A helix with exposed leucine, valine and alanine side chains poses a problem of shape. Such groups offer no hydrogen bonds, so a binder has to cover them with a close-fitting nonpolar surface while also accommodating the polar and charged residues around them. That is the situation on this target, a putative Rz1 lytic protein, and the binder is a 126-residue nanobody. Nothing here has been tested at the bench: the structures and all effects on binding are computational predictions.

Target sequence: MPVPVVPLPASLTDETPQPDLPDPFTWGASLNLNVALLSALAQCNRDKADIRTFENNRAGQTDGTIKR

Starting nanobody: QVQLQESGGGLVMTGGSLRLSCAVSGRTSSIALMAWFRQAPGKEREFVSGMLWSVDFTYSADSVKDRFTISRDKTKNTVYLQMNSLKPEDTAVYYCAAEKQGPSLRLLDPEGYDYWGQGTQVTVSS

Computed backbone of the complex, before any changes:
Amino acid sequence: MPVPVVPLPASLTDETPQPDLPDPFTWGASLNLNVALLSALAQCNRDKADIRTFENNRAGQTDGTIKR
Amino acid sequence: QVQLQESGGGLVMTGGSLRLSCAVSGRTSSIALMAWFRQAPGKEREFVSGMLWSVDFTYSADSVKDRFTISRDKTKNTVYLQMNSLKPEDTAVYYCAAEKQGPSLRLLDPEGYDYWGQGTQVTVSS
């Protein structure tokens, strides 16, 4: 009988919203877009780190059970 | 909800240095941007220096970029503005501000910021 799989939380797998492209595309609008894109990238990286933590905990939980 | 409290303002001689602090409390995970603005009597609030909360990115207005440095202490949720080579024209009330995460961010525009401190006075004398 297979071990039940705990699914990843939807909050970690949902797409990060993409900023709209500005119109007109001025220097100030470009700066704001770059800032928004960097912020979005940071959120993606945090979600990836949380997925890694989630998977490590699951792997450690299974590994710890077996080693007993 | 985020709360901001500035400190470190005061009187300093031309050429001197000050370090402003902004204590950040509340739901700090919702913050995308932190910035310092300043307002001199009879003038509009103007952008001084800003940073992304989660990424090592800073940007400073041309008038201060080689004299002022924004930074944060990740362990204390505190944002700093190091002000060197101060001039009389730097005299103003300095405000700390925070902008919430969202798909549209406005680094340079005070109207883009959701949370504001009460301000701290910086006076630079001759």

Residues are numbered sequentially along each chain, not by an antibody scheme. At the outset, nanobody Leu33 in CDR1 rests on target Val35. In CDR2, Leu52 and Phe57 cover target Val35 and Leu38, Val55 meets Ala42, Tyr59 lies against Trp27 and Leu31, and Ser54 hydrogen-bonds to Arg46. In CDR3, Leu105 covers target Val35 and Ala36, Leu107 and Leu108 sit on Leu31, and the backbone of Leu107 hydrogen-bonds to Asn32. Each step mutates the parent, the best design so far, and is judged against it.

The first step, Ser54Phe in CDR2, is predicted to strengthen binding. The serine's hydrogen bond to target Arg46 gives way to a phenyl ring lying against that residue. Arginine has a long aliphatic stem and a flat, charged head, both good partners for an aromatic ring, and this may be worth more than an exposed hydrogen bond that competes with water. Elsewhere, nanobody Pro103 gains contact with target Pro17, while Leu33 and Val55 lose their hold on target Val35 and Ala42. The Phe54 design becomes the parent.

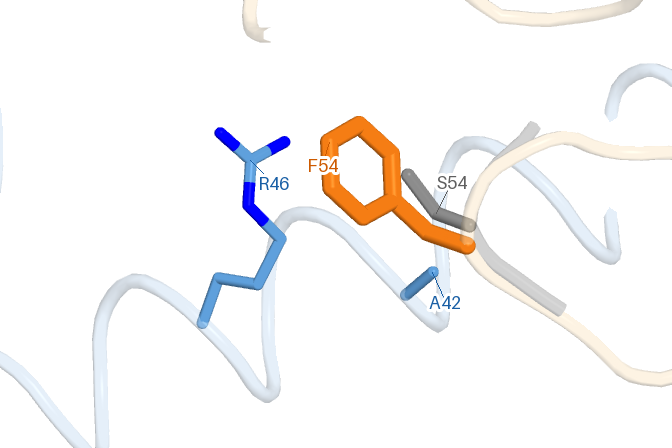
Ser54Phe beside target Ala42 and Arg46, with the old side chain in gray, the new one in orange and target residues in blue. These views use one predicted model apiece and draw its polar contacts as dashes; the discussion ignores those that don't recur across predictions.

With Leu52Phe, also in CDR2, the modelled interaction gets much weaker. The leucine fits against target Val35 and Leu38, whereas the mutant cannot be placed on the target with confidence. A rigid ring may be too bulky here, although there is no reliable structure to confirm it. Leu52 stays.

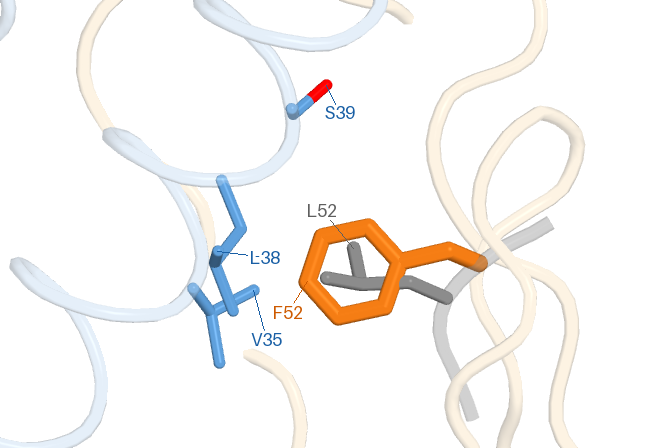
Leu52Phe with target Val35, Leu38 and Ser39.

Leu52Arg is strongly disfavored by the calculation. Again no dependable complex emerges. Arginine would bring a long, charged side chain to the greasy surface of target Val35 and Leu38, probably shedding water with no acidic partner to compensate. The parent is kept.

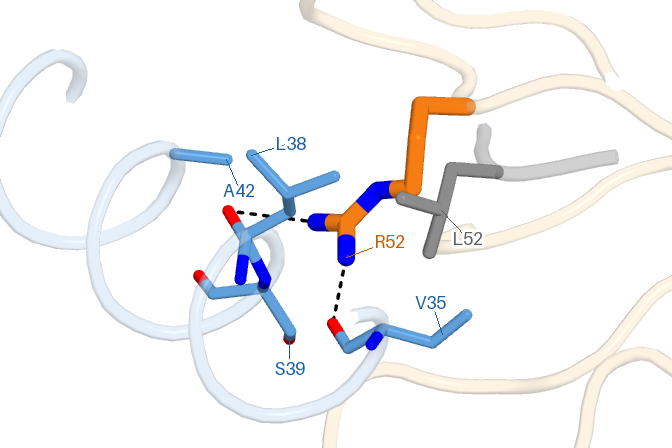
Leu52Arg with target Val35, Leu38, Ser39 and Ala42.

Leu52Val leaves predicted binding about the same. Valine still reaches target Val35 and Leu38 and also touches Ser39. Around it, nanobody Leu33 regains target Val35, Phe57 reaches Leu31, and Pro103 trades its contact with Pro17 for a backbone-to-backbone hydrogen bond with Asp20. A smaller aliphatic group seems acceptable, but the rearrangement brings no net gain and is not adopted.

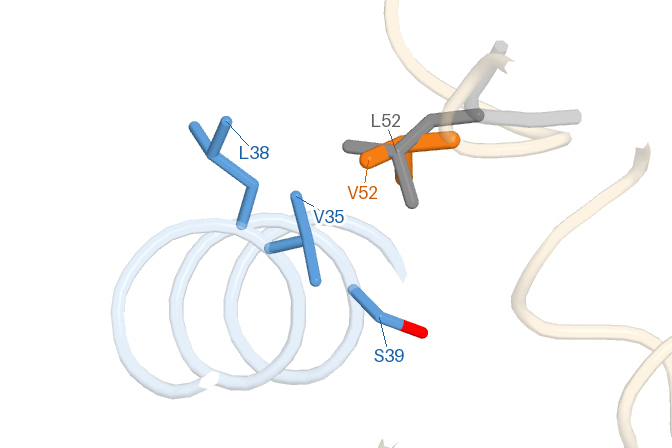
Leu52Val with target Val35, Leu38 and Ser39.

The double mutation Val55Ala/Arg106Tyr outperforms the parent in silico. In CDR2, Val55 rests on target Leu38 in the parent, and the alanine only grazes Leu38 and Ala42. In CDR3, residue 106 merely brushes target Asn32, whether it is arginine or tyrosine. Nanobody Leu33 recovers its contact with target Val35, and Pro103 moves off Pro17. These contacts do not clearly explain the gain, and neither mutation can be credited on its own. Both are carried forward.

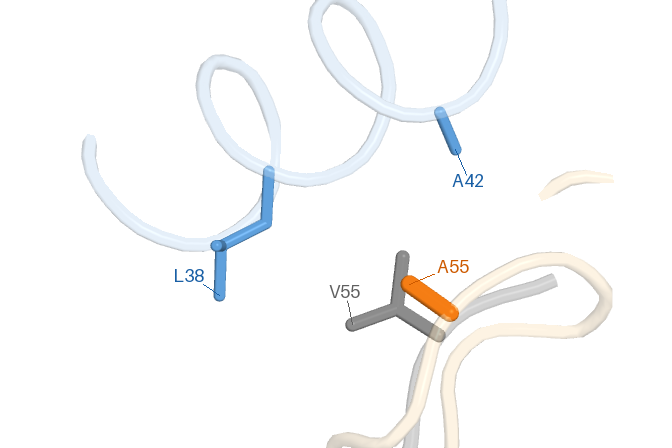
The Val55Ala mutation of the pair, with target Leu38 and Ala42.

Phe57Ile, in CDR2, is expected to reduce affinity sharply. The phenylalanine spans target Val35 and Leu38, but isoleucine reaches only Leu38. The neighbors are disturbed too: nanobody Leu52 loses Val35, and Tyr59 shifts from target Leu31 to Val35. Both side chains are hydrophobic, so the ring's breadth is probably what matters, bridging adjacent turns of the helix. Phe57 is retained.

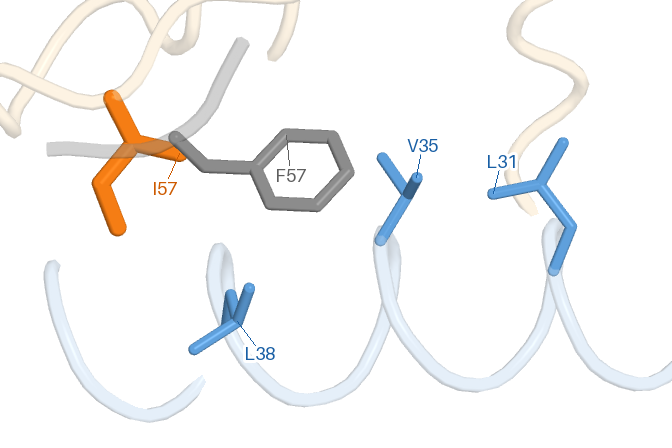
Phe57Ile with target Leu31, Val35 and Leu38.

Leu52Phe/Leu105Glu underperforms in silico by a wide margin. In the parent, Leu52 covers target Val35, Leu38 and Ser39, and Leu105 in CDR3 covers Val35 and Ala36; the double mutant has no trustworthy bound arrangement. A carboxylate is an unlikely partner for valine and alanine, but Leu52Phe was already heavily disfavored alone, so the cost of the glutamate cannot be separated out. Neither mutation is kept.

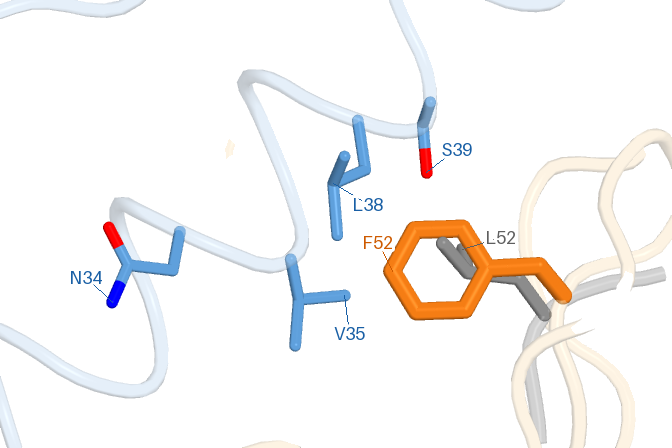
The Leu52Phe mutation of the pair, with target Asn34, Val35, Leu38 and Ser39.

Leu107Ile, in CDR3, is predicted to weaken binding greatly. The leucine lies on target Leu31 and Val35 while its backbone hydrogen-bonds to Asn32, and with isoleucine the model finds no convincing placement. The two residues are isomers, but isoleucine branches right next to the backbone. That could spoil the side-chain fit or the loop conformation that presents the hydrogen bond. The leucine remains.

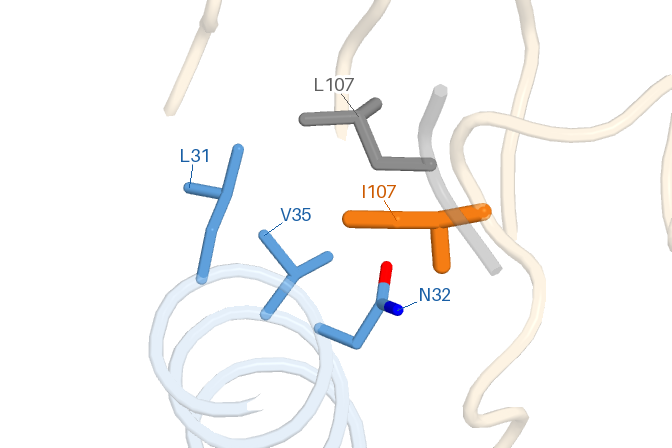
Leu107Ile with target Leu31, Asn32 and Val35.

Ser104Asn, in CDR3, is favored by the calculation. The serine has no persistent contact with the target. Asparagine settles against target Asp20, in a loop beside the helical surface, and hydrogen-bonds to both its backbone and its side chain. The longer amide can donate and accept hydrogen bonds, and it apparently reaches partners that the short hydroxyl cannot. Asn104 joins the parent.

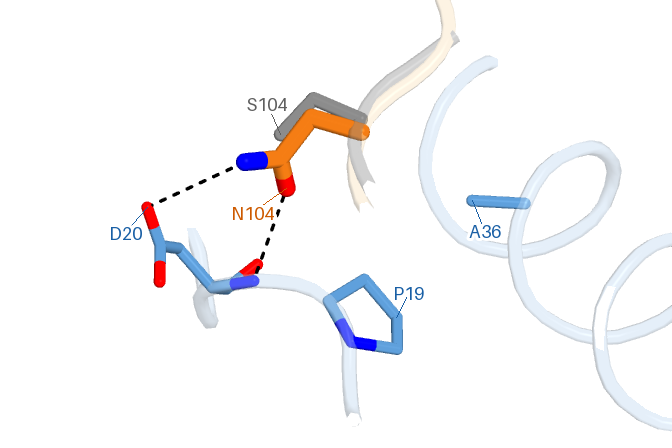
Ser104Asn with target Pro19, Asp20 and Ala36.

Next door, Pro103Trp makes the modelled interaction weaker. The proline lightly touches target Pro17, Gln18, Pro19 and Ala36, while tryptophan presses on Pro17. A firmer local contact is therefore no guarantee of a better design. One possibility is that proline's rigid backbone helps position the neighboring Asn104 and Leu105. Pro103 is kept.

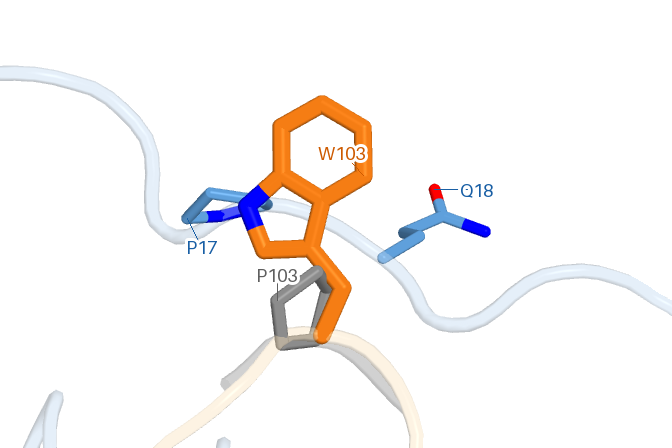
Pro103Trp with target Pro17 and Gln18.

Leu52Phe, tried alone on the current parent, is expected to reduce affinity substantially. This time there is a structure to inspect, and the ring touches the same target residues as leucine: Val35, Leu38 and Ser39. Nanobody Pro103 and Asn104 even gain contacts with target Pro17 and Pro19. The contacts do not account for the loss, though strain from the larger side chain would fit the earlier results. The parent stands.

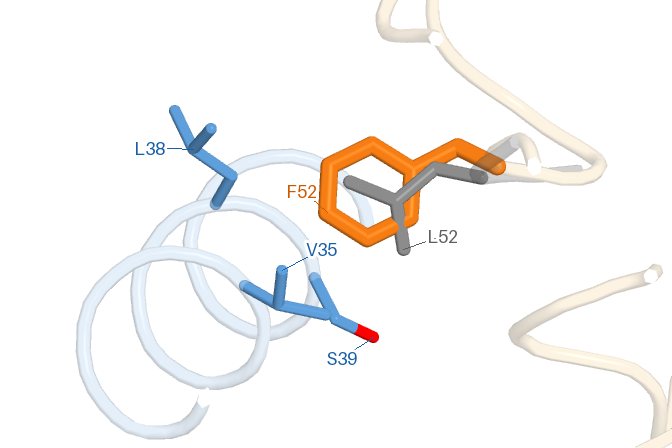
Leu52Phe in the Asn104 background, with target Val35, Leu38 and Ser39.

Leu52Val on this parent is essentially neutral in the calculation. Valine keeps target Val35 and Ser39 but gives up Leu38, while nanobody Phe57 picks up target Leu31. Position 52 thus appears to tolerate shrinking far better than enlargement. With no advantage to show, the valine is not taken up.

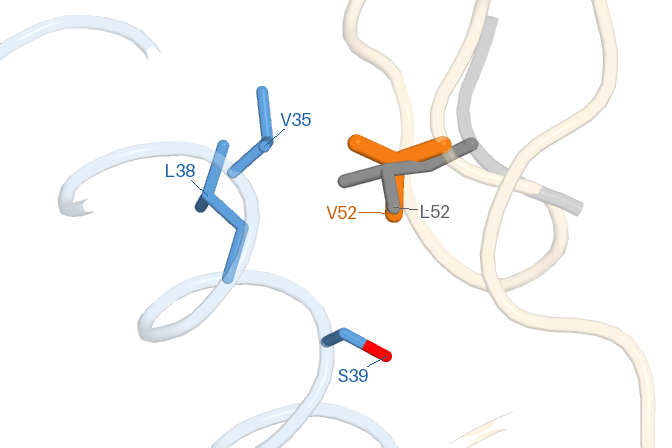
Leu52Val in the Asn104 background, with target Val35, Leu38 and Ser39.

With Leu33Ala in CDR1, predicted binding weakens markedly. Leucine reaches target Val35, but the alanine makes no lasting contact, and nanobody Leu107 also loses target Leu31. Although the contact made by Leu33 has come and gone in earlier designs, its side chain may also brace CDR3, which would explain the effect on Leu107. Leu33 stays in place.

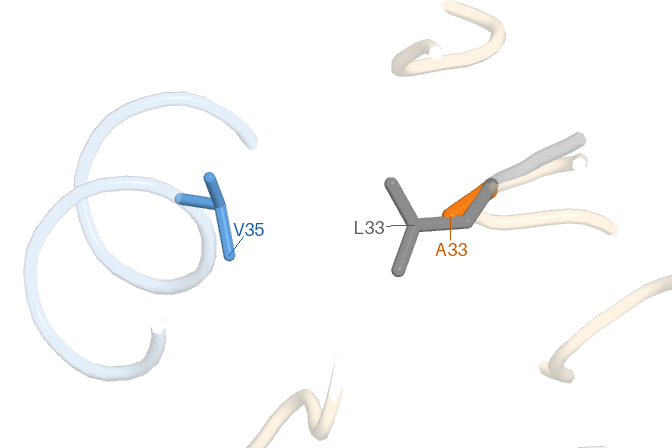
Leu33Ala with target Val35.

Leu107Ile, repeated with Asn104 present, is again strongly disfavored by the calculation. No credible complex replaces the parent's contacts with target Leu31, Val35 and Asn32. The added hydrogen bonds to target Asp20 do not rescue the mutation, which suggests a real preference of the model for leucine's shape. The mutation is discarded.

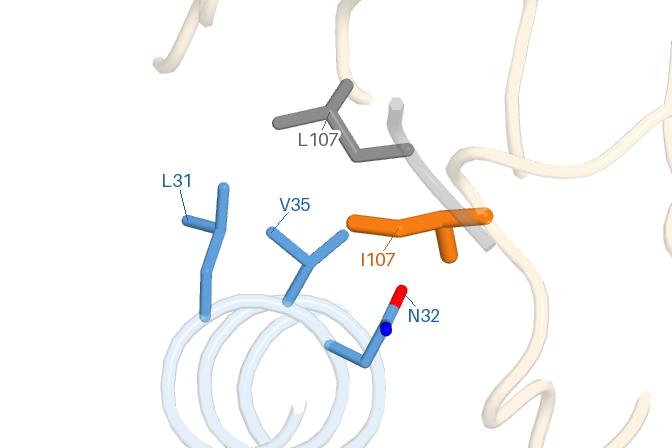
Leu107Ile in the Asn104 background, with target Leu31, Asn32 and Val35.

Gly102Thr, in CDR3, performs about as well as the parent in silico. Neither residue engages the target consistently. Nearby, nanobody Gln101 gains a hydrogen bond to target Ser39, and Pro103 and Asn104 come to rest on Pro17 and Pro19. These extra contacts bring no predicted benefit, so the glycine is left as it is.

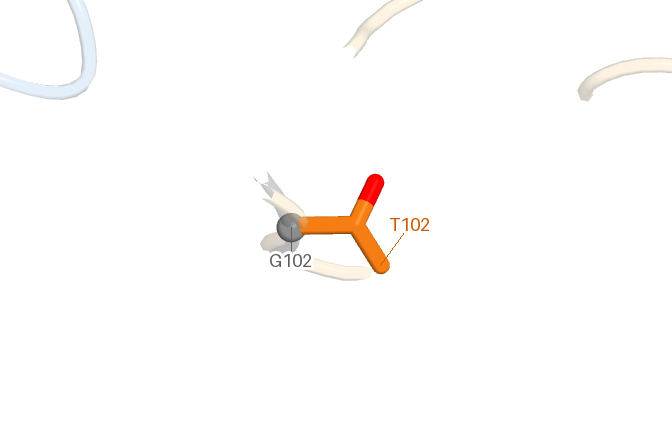
Gly102Thr, with no target residue close enough to be drawn.

For Leu33Phe, the modelled interaction gets far weaker. The leucine's contact with target Val35 gives way to a complex that cannot be modelled reliably. Together with the alanine result, this suggests a space sized for leucine, which a methyl group underfills and a ring overcrowds. The parent is unchanged.

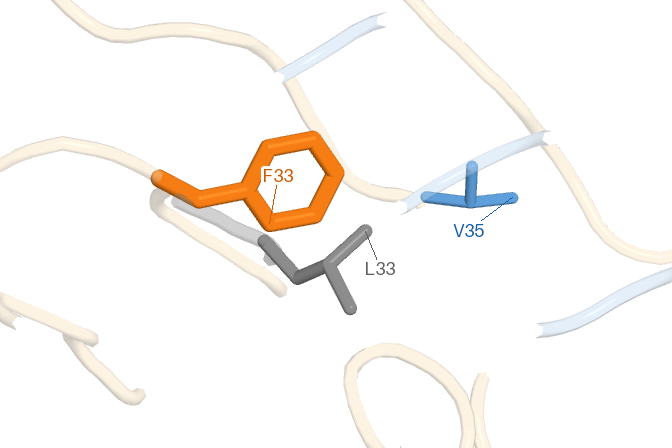
Leu33Phe with target Val35.

The best design overall carries Ser54Phe/Val55Ala/Ser104Asn/Arg106Tyr. It far outperforms the starting nanobody in silico, although its interface is predicted with only moderate confidence.

Final sequence: QVQLQESGGGLVMTGGSLRLSCAVSGRTSSIALMAWFRQAPGKEREFVSGMLWFADFTYSADSVKDRFTISRDKTKNTVYLQMNSLKPEDTAVYYCAAEKQGPNLYLLDPEGYDYWGQGTQVTVSS

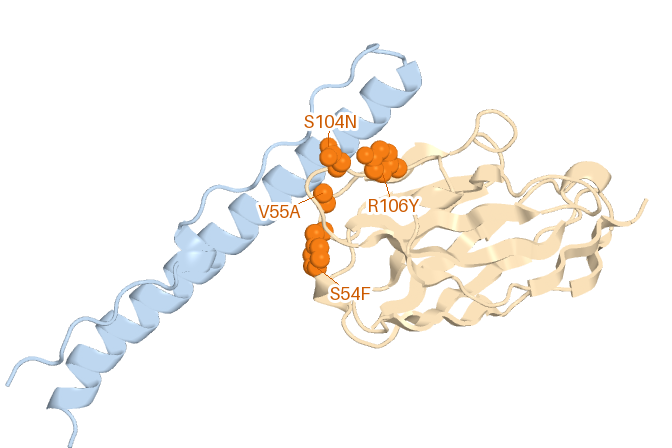
The whole final complex, with the target in pale blue, the nanobody in pale orange and side chains that differ from the start as orange spheres.

For this target, the predictions favor a closely fitted hydrophobic cover over Leu31, Val35 and Leu38. On the nanobody, that means leucine at 33, leucine or valine at 52, a broad aromatic ring at 57, and leucine at 107, with its backbone bonded to target Asn32. Tyr59, Leu105 and Leu108 complete the cover, though none was varied alone. At the edges, the calculation favors an aromatic ring at 54 against target Arg46 and an amide at 104 bonded to target Asp20. Ala55 and Tyr106 are supported only as a pair.

The predictions argue against phenylalanine at 33 or 52, arginine at 52, alanine at 33, isoleucine at 57 or 107, and tryptophan in place of Pro103. The pattern they favor is to preserve the shapes of the side chains in the hydrophobic center and to look for gains around its rim.